A binder to a largely helical surface, where nonpolar side chains lie among charged and polar ones, faces a problem of chemical balance. It must cover the nonpolar groups while giving a new partner to any polar group that it strips of water. Here that problem was posed by an HTH LysR-type domain-containing protein from Bacilli, and the binder was a nanobody of 114 residues. All structures and outcomes below were computed, and none was tested by experiment.

Target sequence: MSLSKLEYFVSVAELSSFTQAAKRHYISQTAISQQIASLEKELSIKLFDRTVNPIKLTEAGAVFYKDVQAMLSQYQNAIKKRSISIKIKIAS

Starting nanobody: QVQLVESGGGLVQAGGSLRLSCAASGSISYILSDGWYRQAPGKQRELVAAIMLFSGANYADSVKGRFTLSRDNAKNTVYLQMNSLKPEDTAVYYCNVHNGKEYWGQGTQVTVSS

Residues are numbered sequentially along each chain, with no antibody numbering scheme. The starting design could not be placed on the target with confidence. Each variant was made from the best design so far and compared with it.

## Variant 1: position 52

Substituting M to Q at position 52, in CDR2, tightened the predicted hold on the target. A defined complex emerged, in which the binder's Q52 packed against target H25 and hydrogen-bonded to both its side chain and its backbone. Glutamine has roughly the reach of methionine but ends in an amide that can donate and accept hydrogen bonds, which probably suited this polar spot. Q52 was carried forward.

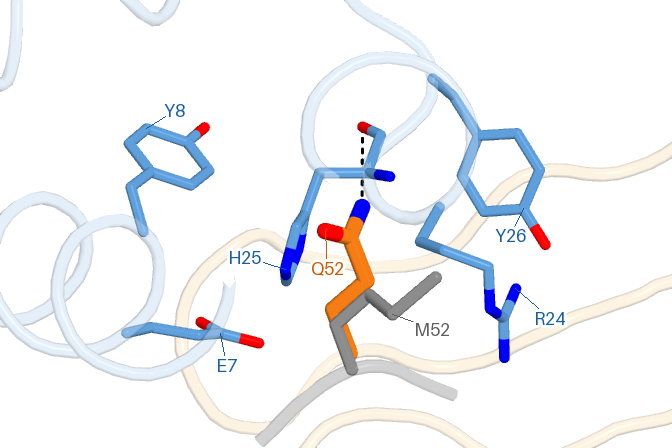
M to Q at position 52 near target R24, H25 and Y26, with the old side chain in gray, the new one in orange and target residues in blue. The close-ups each come from a single predicted structure, whose polar contacts are dashed; only those that persist from model to model count as bonds in the text.

## Variant 2: position 54

The variant with F to Y at position 54, also in CDR2, was expected to bind far less avidly than the best design so far. The binder's F54 had packed against target L3, E7, L72 and Y75, with its backbone hydrogen-bonded to E7. With tyrosine, no reliable complex was obtained. The added hydroxyl may have found neither room nor a partner in this mostly nonpolar patch, and F54 stayed.

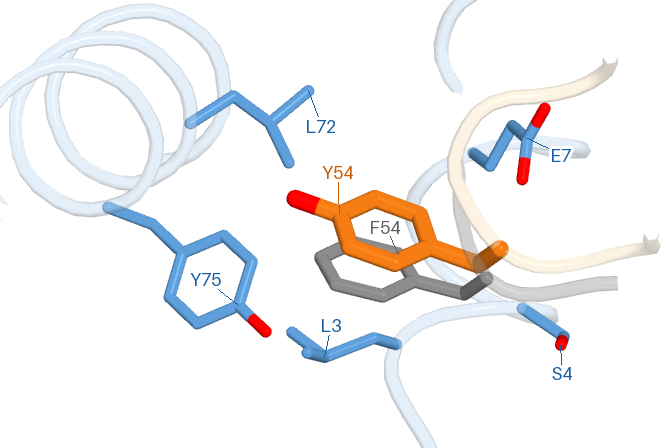
F to Y at position 54, shown with target L3, E7, L72 and Y75.

## Variant 3: position 30

With Y to V at position 30, in CDR1, modelled binding was much weaker. The binder's Y30 had lain against target V10, Q69, L72 and Q76 and hydrogen-bonded to Q69, whereas the valine variant had no well-defined placement. Valine is short and cannot hydrogen-bond through its side chain, so it presumably replaced neither role of tyrosine. The substitution was dropped.

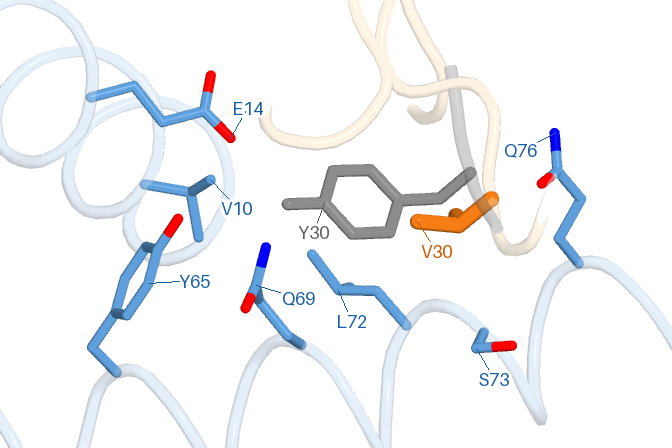
Y to V at position 30, shown with target V10, Q69, L72 and Q76.

## Variant 4: position 55

Substituting S to Y at position 55, in CDR2, loosened the predicted hold. The binder's S55 had formed hydrogen bonds with target E7 and Y8, and with tyrosine the binding mode became uncertain. Both side chains carry a hydroxyl, but tyrosine holds it much farther from the backbone, probably too far for these partners. Serine was retained.

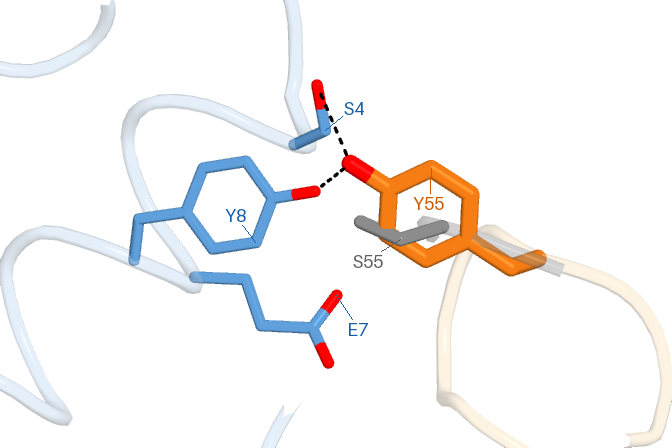
S to Y at position 55, beside target S4, E7 and Y8.

## Variant 5: position 54

The variant with F to H at position 54 was expected to bind less avidly. No dependable arrangement replaced the packing of the binder's F54 on target L3, E7, L72 and Y75. Histidine kept a flat ring, but a smaller and more polar one, which suggested that aromatic shape alone was not enough. It was not adopted.

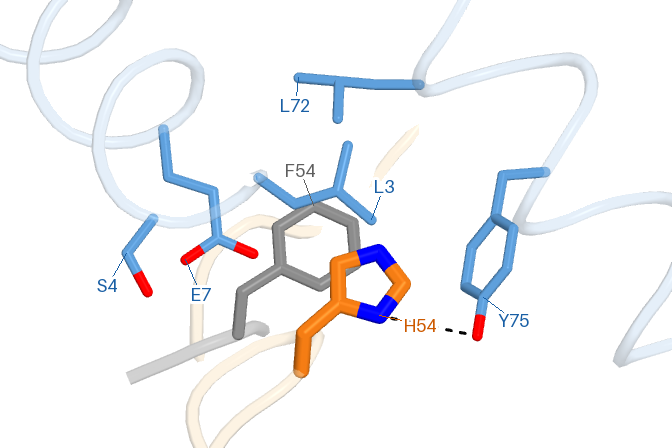
F to H at position 54, with target L3, E7, L72 and Y75 around it.

## Variant 6: position 30

For Y to S at position 30, the prediction was much weaker binding. The complex could no longer be modelled with confidence, leaving no evident substitute for the contacts of the binder's Y30 with target V10, Q69, L72 and Q76. Serine offered a hydroxyl without the ring. As with valine, the likely shortfall was in reach and packing surface, and tyrosine remained.

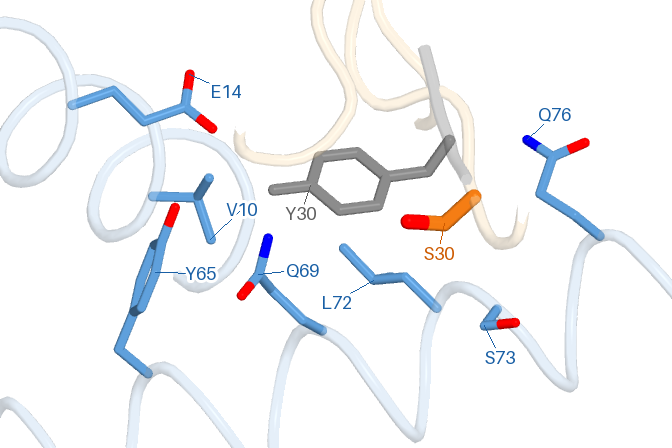
Y to S at position 30, with target V10, Q69, L72 and Q76 nearby.

## Variant 7: position 54

Substituting F to N at position 54 left the computed hold looser. Where the binder's F54 had covered target L3, L72 and Y75, asparagine supplied only a small polar amide, and the docking was unresolved. Tyrosine, histidine and asparagine differ in size but all add polarity, so the patch appeared to prefer a wholly nonpolar side chain. F54 was kept.

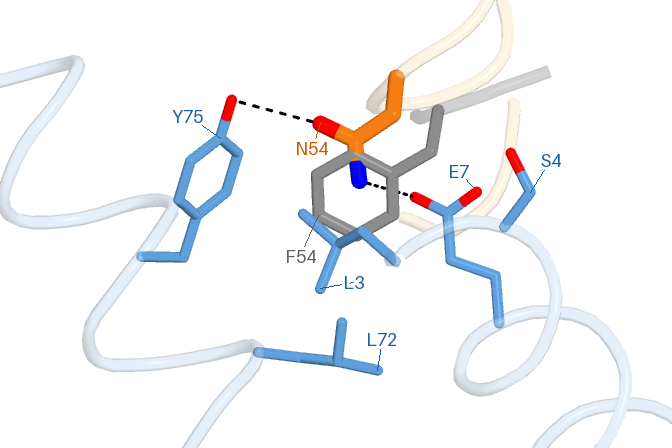
F to N at position 54, alongside target L3, E7, L72 and Y75.

## Variant 8: position 98

The variant with H to L at position 98, in CDR3, was expected to bind more avidly. The binder's H98 had hydrogen-bonded to target S11 and packed on R24. Leucine gave up that bond but packed on both R24 and L15, a natural partner for an aliphatic side chain.

The binder also shifted on the target. Its S33 gained a hydrogen bond to target R24, its L47 packed on that arginine, and its Q52 exchanged a bond to the backbone of H25 for one to the backbone of R24. Binder Y37 and A50 lost their contacts with target Y26. The gain may have reflected both the nonpolar contact and this rearrangement. L98 was carried forward.

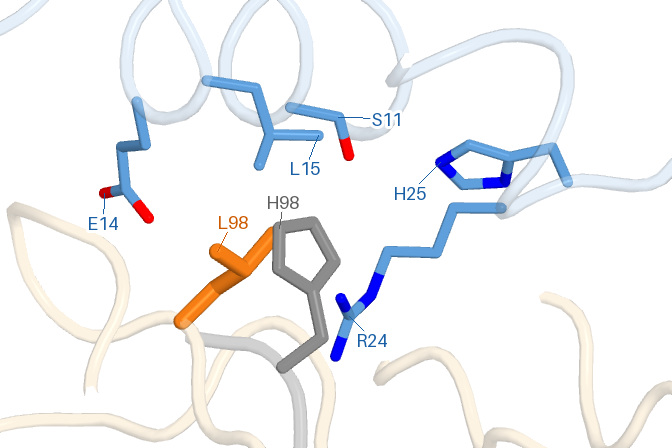
H to L at position 98, shown with target S11, L15 and R24.

## Variant 9: position 55

With S to K at position 55, modelled binding was weaker. In the shifted complex, the binder's S55 had bonded to target E7 through both backbone and side chain. Lysine instead packed on and hydrogen-bonded to target Y8, and binder L32 lost its packing on E7. Despite its positive charge, lysine made no salt bridge with the glutamate. Together with the tyrosine result, this suggested a need for a short side chain, and S55 stayed.

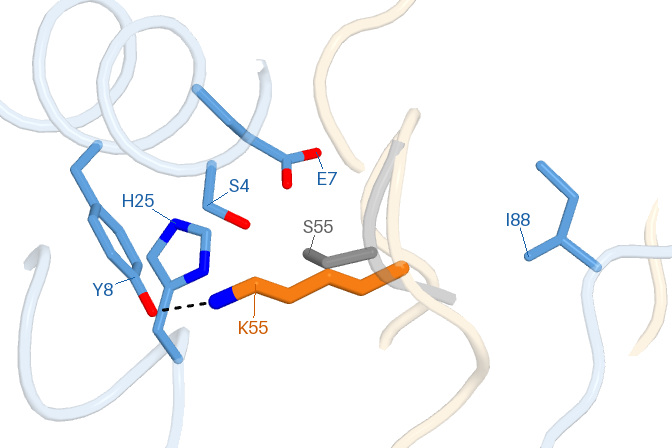
S to K at position 55, beside target E7 and Y8.

## Variant 10: position 32

Substituting L to F at position 32, in CDR1, loosened the predicted hold. Phenylalanine preserved leucine's packing on target E7, V10 and S11 and also reached L72. Elsewhere, the backbone of binder G100 gained a hydrogen bond to target Y65, while binder E102 lost a salt bridge with target R24. These contacts did not clearly explain the decline, although the larger ring may have disturbed the fit. L32 was retained.

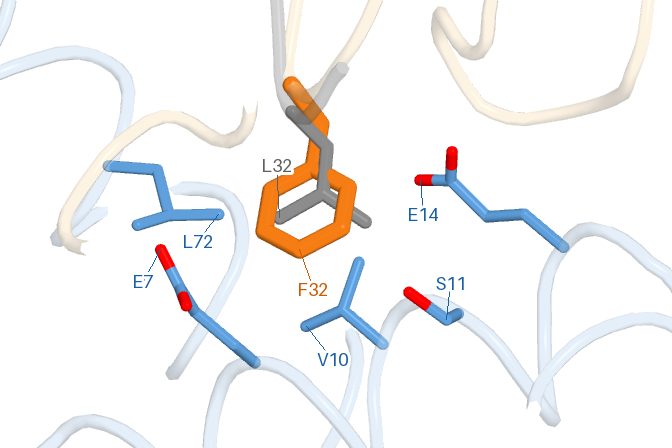
L to F at position 32, with target E7, V10, S11 and L72.

## Variant 11: positions 30 and 34

The variant combining Y to I at position 30 with D to N at position 34, both in CDR1, was expected to bind less avidly. The binder's Y30 had hydrogen-bonded to target E14 and Q69 and packed on Q69, L72 and Q76, whereas isoleucine only packed on L72 and S73. Binder position 34 merely grazed target R24 in either form.

Also lost were the packing of binder L53 on target Y75, the backbone bond of binder S55 to target E7, and the salt bridge of binder E102. Losing tyrosine was a plausible cause given the earlier variants, but the two substitutions could not be separated. Neither was kept.

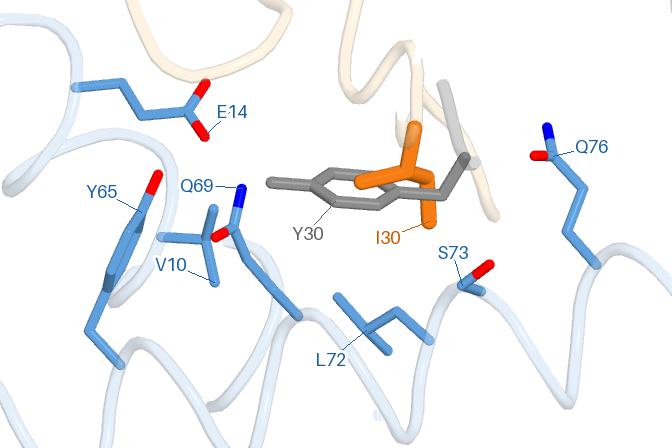
Y to I at position 30, shown with target E14, Q69, L72, S73 and Q76.

## Variant 12: positions 52 and 58

For Q to L at position 52 together with N to F at position 58, both in CDR2, the prediction was much weaker binding. The binder's Q52 had packed on target H25 and bonded to the backbone of R24, while its N58 had packed on target Y26. Exchanging both amides for nonpolar groups left no credible complex. The missing hydrogen bond, the added bulk at position 58, or both could have been responsible. The pair was discarded.

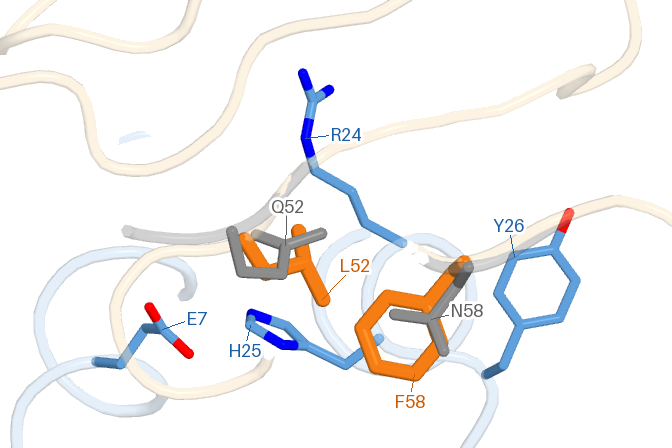
Q to L at position 52 and N to F at position 58, laid onto the earlier design's pose near target R24, H25 and Y26.

## Variant 13: position 29

Substituting S to N at position 29, in CDR1, left the predicted hold about as it was. The binder's S29 had only brushed target S73 and Q76, and N29 formed a hydrogen bond to S73 through its backbone. Such a bond does not require a particular side chain, and this peripheral position seemed to accept either small polar residue. S29 remained.

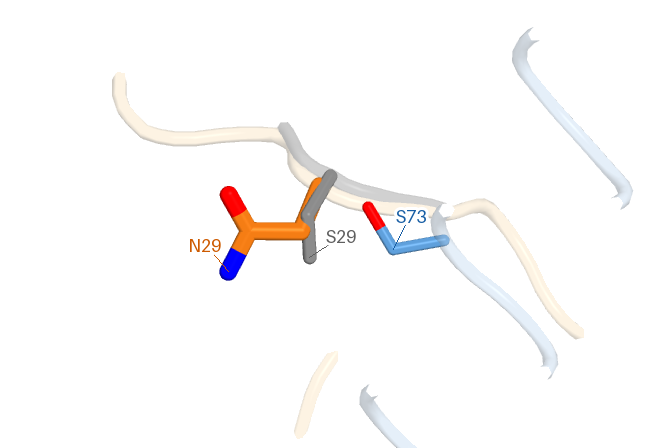
S to N at position 29, beside target S73.

## Variant 14: position 100

The variant with G to L at position 100, in CDR3, was expected to bind far less avidly. The backbone hydrogen bond from this position to target E14 survived, but binder L32 lost its packing on target E7, and binder A60 its backbone bond to target Y26. Glycine permits backbone angles that leucine disfavors, so a strained or crowded loop may have unsettled distant contacts. Glycine was kept.

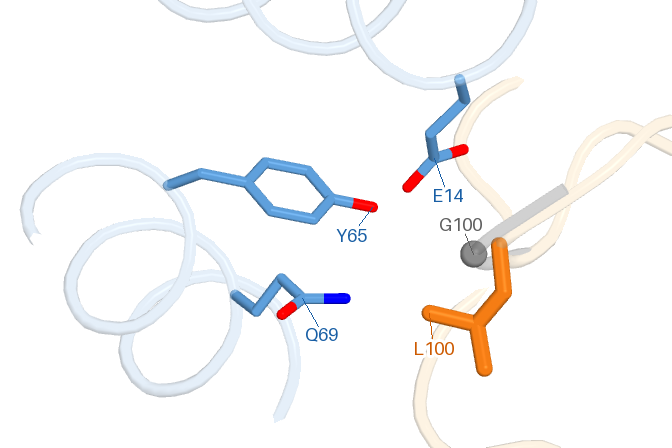
G to L at position 100, with target E14, Y65 and Q69.

## Variant 15: position 58

With N to G at position 58, modelled binding was tighter. The binder's N58 had packed on target Y26, which glycine scarcely contacted. However, binder V48 gained a backbone hydrogen bond to Y26, and binder N96 gained one to target R24. Removing the side chain may have let the target's loop settle against the framework. The salt bridge of binder E102 was lost again, so it appeared dispensable. G58 was carried forward.

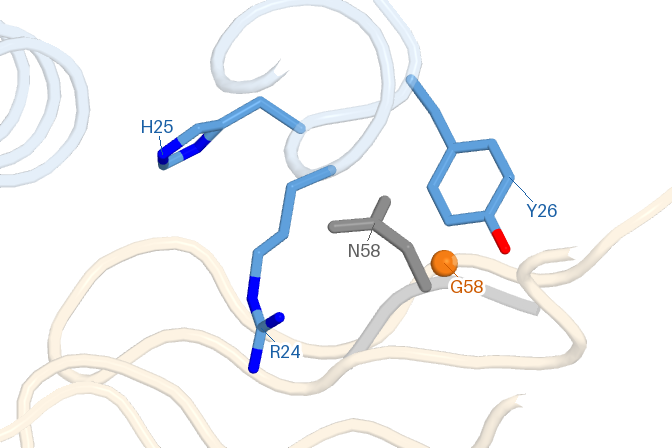
N to G at position 58, near target R24, H25 and Y26.

## Variant 16: position 34

Substituting D to T at position 34 tightened the predicted hold. Both residues made only marginal contact with target R24, and the one gain was packing of binder Y30 on target E14. The contacts thus offered little explanation. Threonine, which favors extended strands, may have steadied the binder at the end of CDR1. T34 was carried forward.

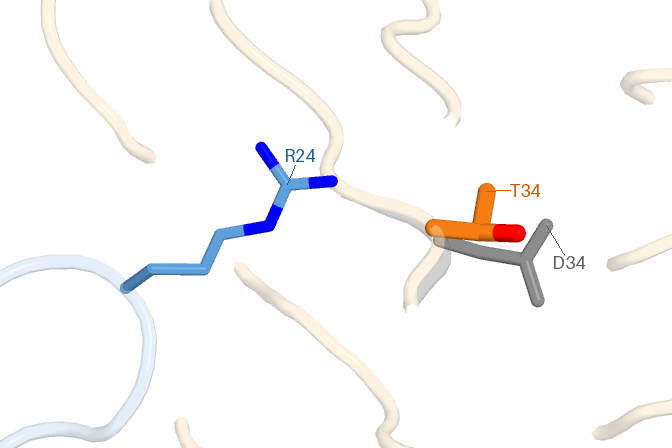
D to T at position 34, beside target R24.

## Variant 17: position 31

The variant with I to P at position 31, in CDR1, was expected to bind far less avidly. Neither residue did more than skim target Q76. Yet binder Y30 traded its packing on target E14 for S73, binder Q52 lost its packing on target E7, and binder A60 lost its backbone bond to target Y26. Proline restricts the backbone and removes its amide hydrogen, which probably distorted the loop between the binder's Y30 and L32. I31 stayed.

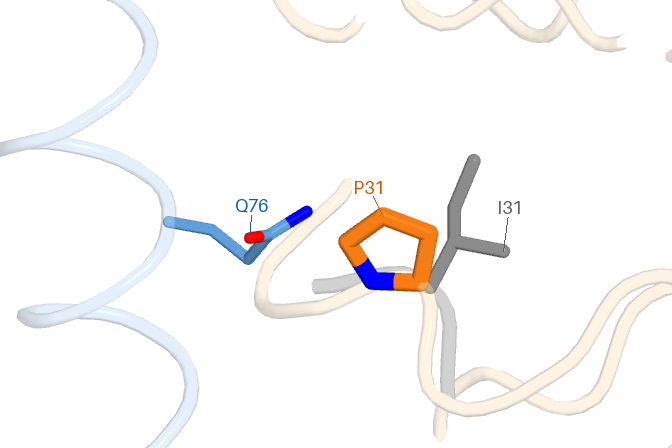
I to P at position 31, beside target Q76.

## Variant 18: position 98

For L to S at position 98, the prediction was much weaker binding. The binder's L98 had packed on target L15, and the serine variant could not be positioned reliably. Since leucine had also outperformed histidine, this position appeared to need nonpolar surface more than hydrogen-bonding capacity. L98 was retained.

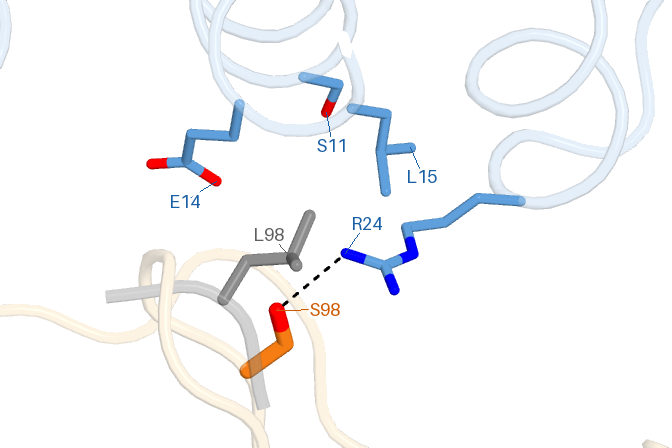
L to S at position 98, with target S11, E14, L15 and R24.

## Variant 19: positions 53 and 102

Combining L to I at position 53, in CDR2, with E to Q at position 102, in CDR3, tightened the predicted hold. The binder's I53 kept leucine's backbone bond to target E7 and its packing on Y75, and added packing on E7 and L72. Binder Q102 packed on target L15, as glutamate had. In addition, binder F54 reached target M71, and binder N73 hydrogen-bonded to target Q76.

Isoleucine's branching may have fitted the helical surface more closely, and a neutral amide may have been easier to place against leucine than a charge. Neither substitution was tested alone, so the gain belonged to the pair, and both were kept.

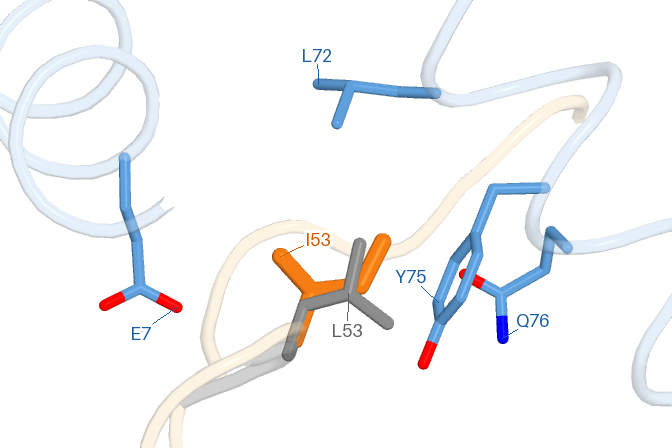
L to I at position 53, shown with target E7, L72, Y75 and Q76.

## The resulting design

Variant 19 was the best design overall. It differed from the start by T34, Q52, I53, G58, L98 and Q102, had a confidently modelled interface, and was predicted to bind far better than the starting nanobody.

Final sequence: QVQLVESGGGLVQAGGSLRLSCAASGSISYILSTGWYRQAPGKQRELVAAIQIFSGAGYADSVKGRFTLSRDNAKNTVYLQMNSLKPEDTAVYYCNVLNGKQYWGQGTQVTVSS

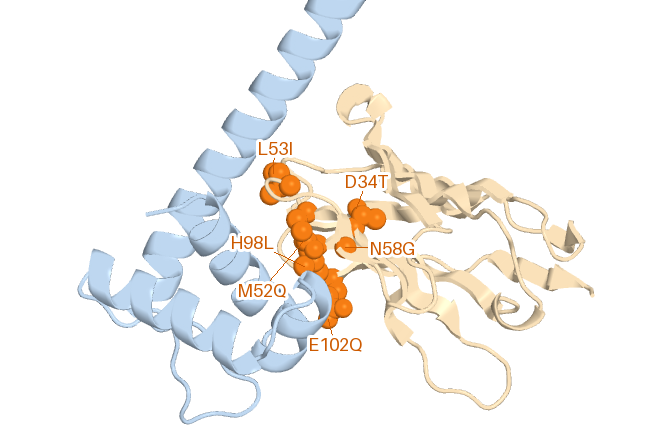
The whole final complex, with the target in pale blue, the binder in pale orange and the side chains that differ from the start as orange spheres.

## What the predictions favored at this site

The predictions favored nonpolar side chains of closely matched size on the target's helices. The binder's F54 covered target L3, M71, L72 and Y75, with its I53 alongside. Binder L32 lay on target E7, V10 and S11, and binder L98 on target L15 and R24. Position 30 called for the reach and dual character of tyrosine, which packed on target L72 while bonding to E14 and Q69.

Polar anchors surrounded this packing. Target E7 bonded to the backbone of binder positions 53 to 55 and to the short hydroxyl side chain of S55. Target R24 was engaged by the binder's S33, Y37 and N96 and, through its backbone, by the amide of Q52. Target Y26 met the binder's framework backbone at V48, A49 and A60. Glycine was preferred at binder positions 58 and 100, and threonine over aspartate at 34.

The computed outcomes argued against polar groups at binder positions 54 and 98, shorter side chains at 30, larger ones at 32, 55 and 100, and proline at 31.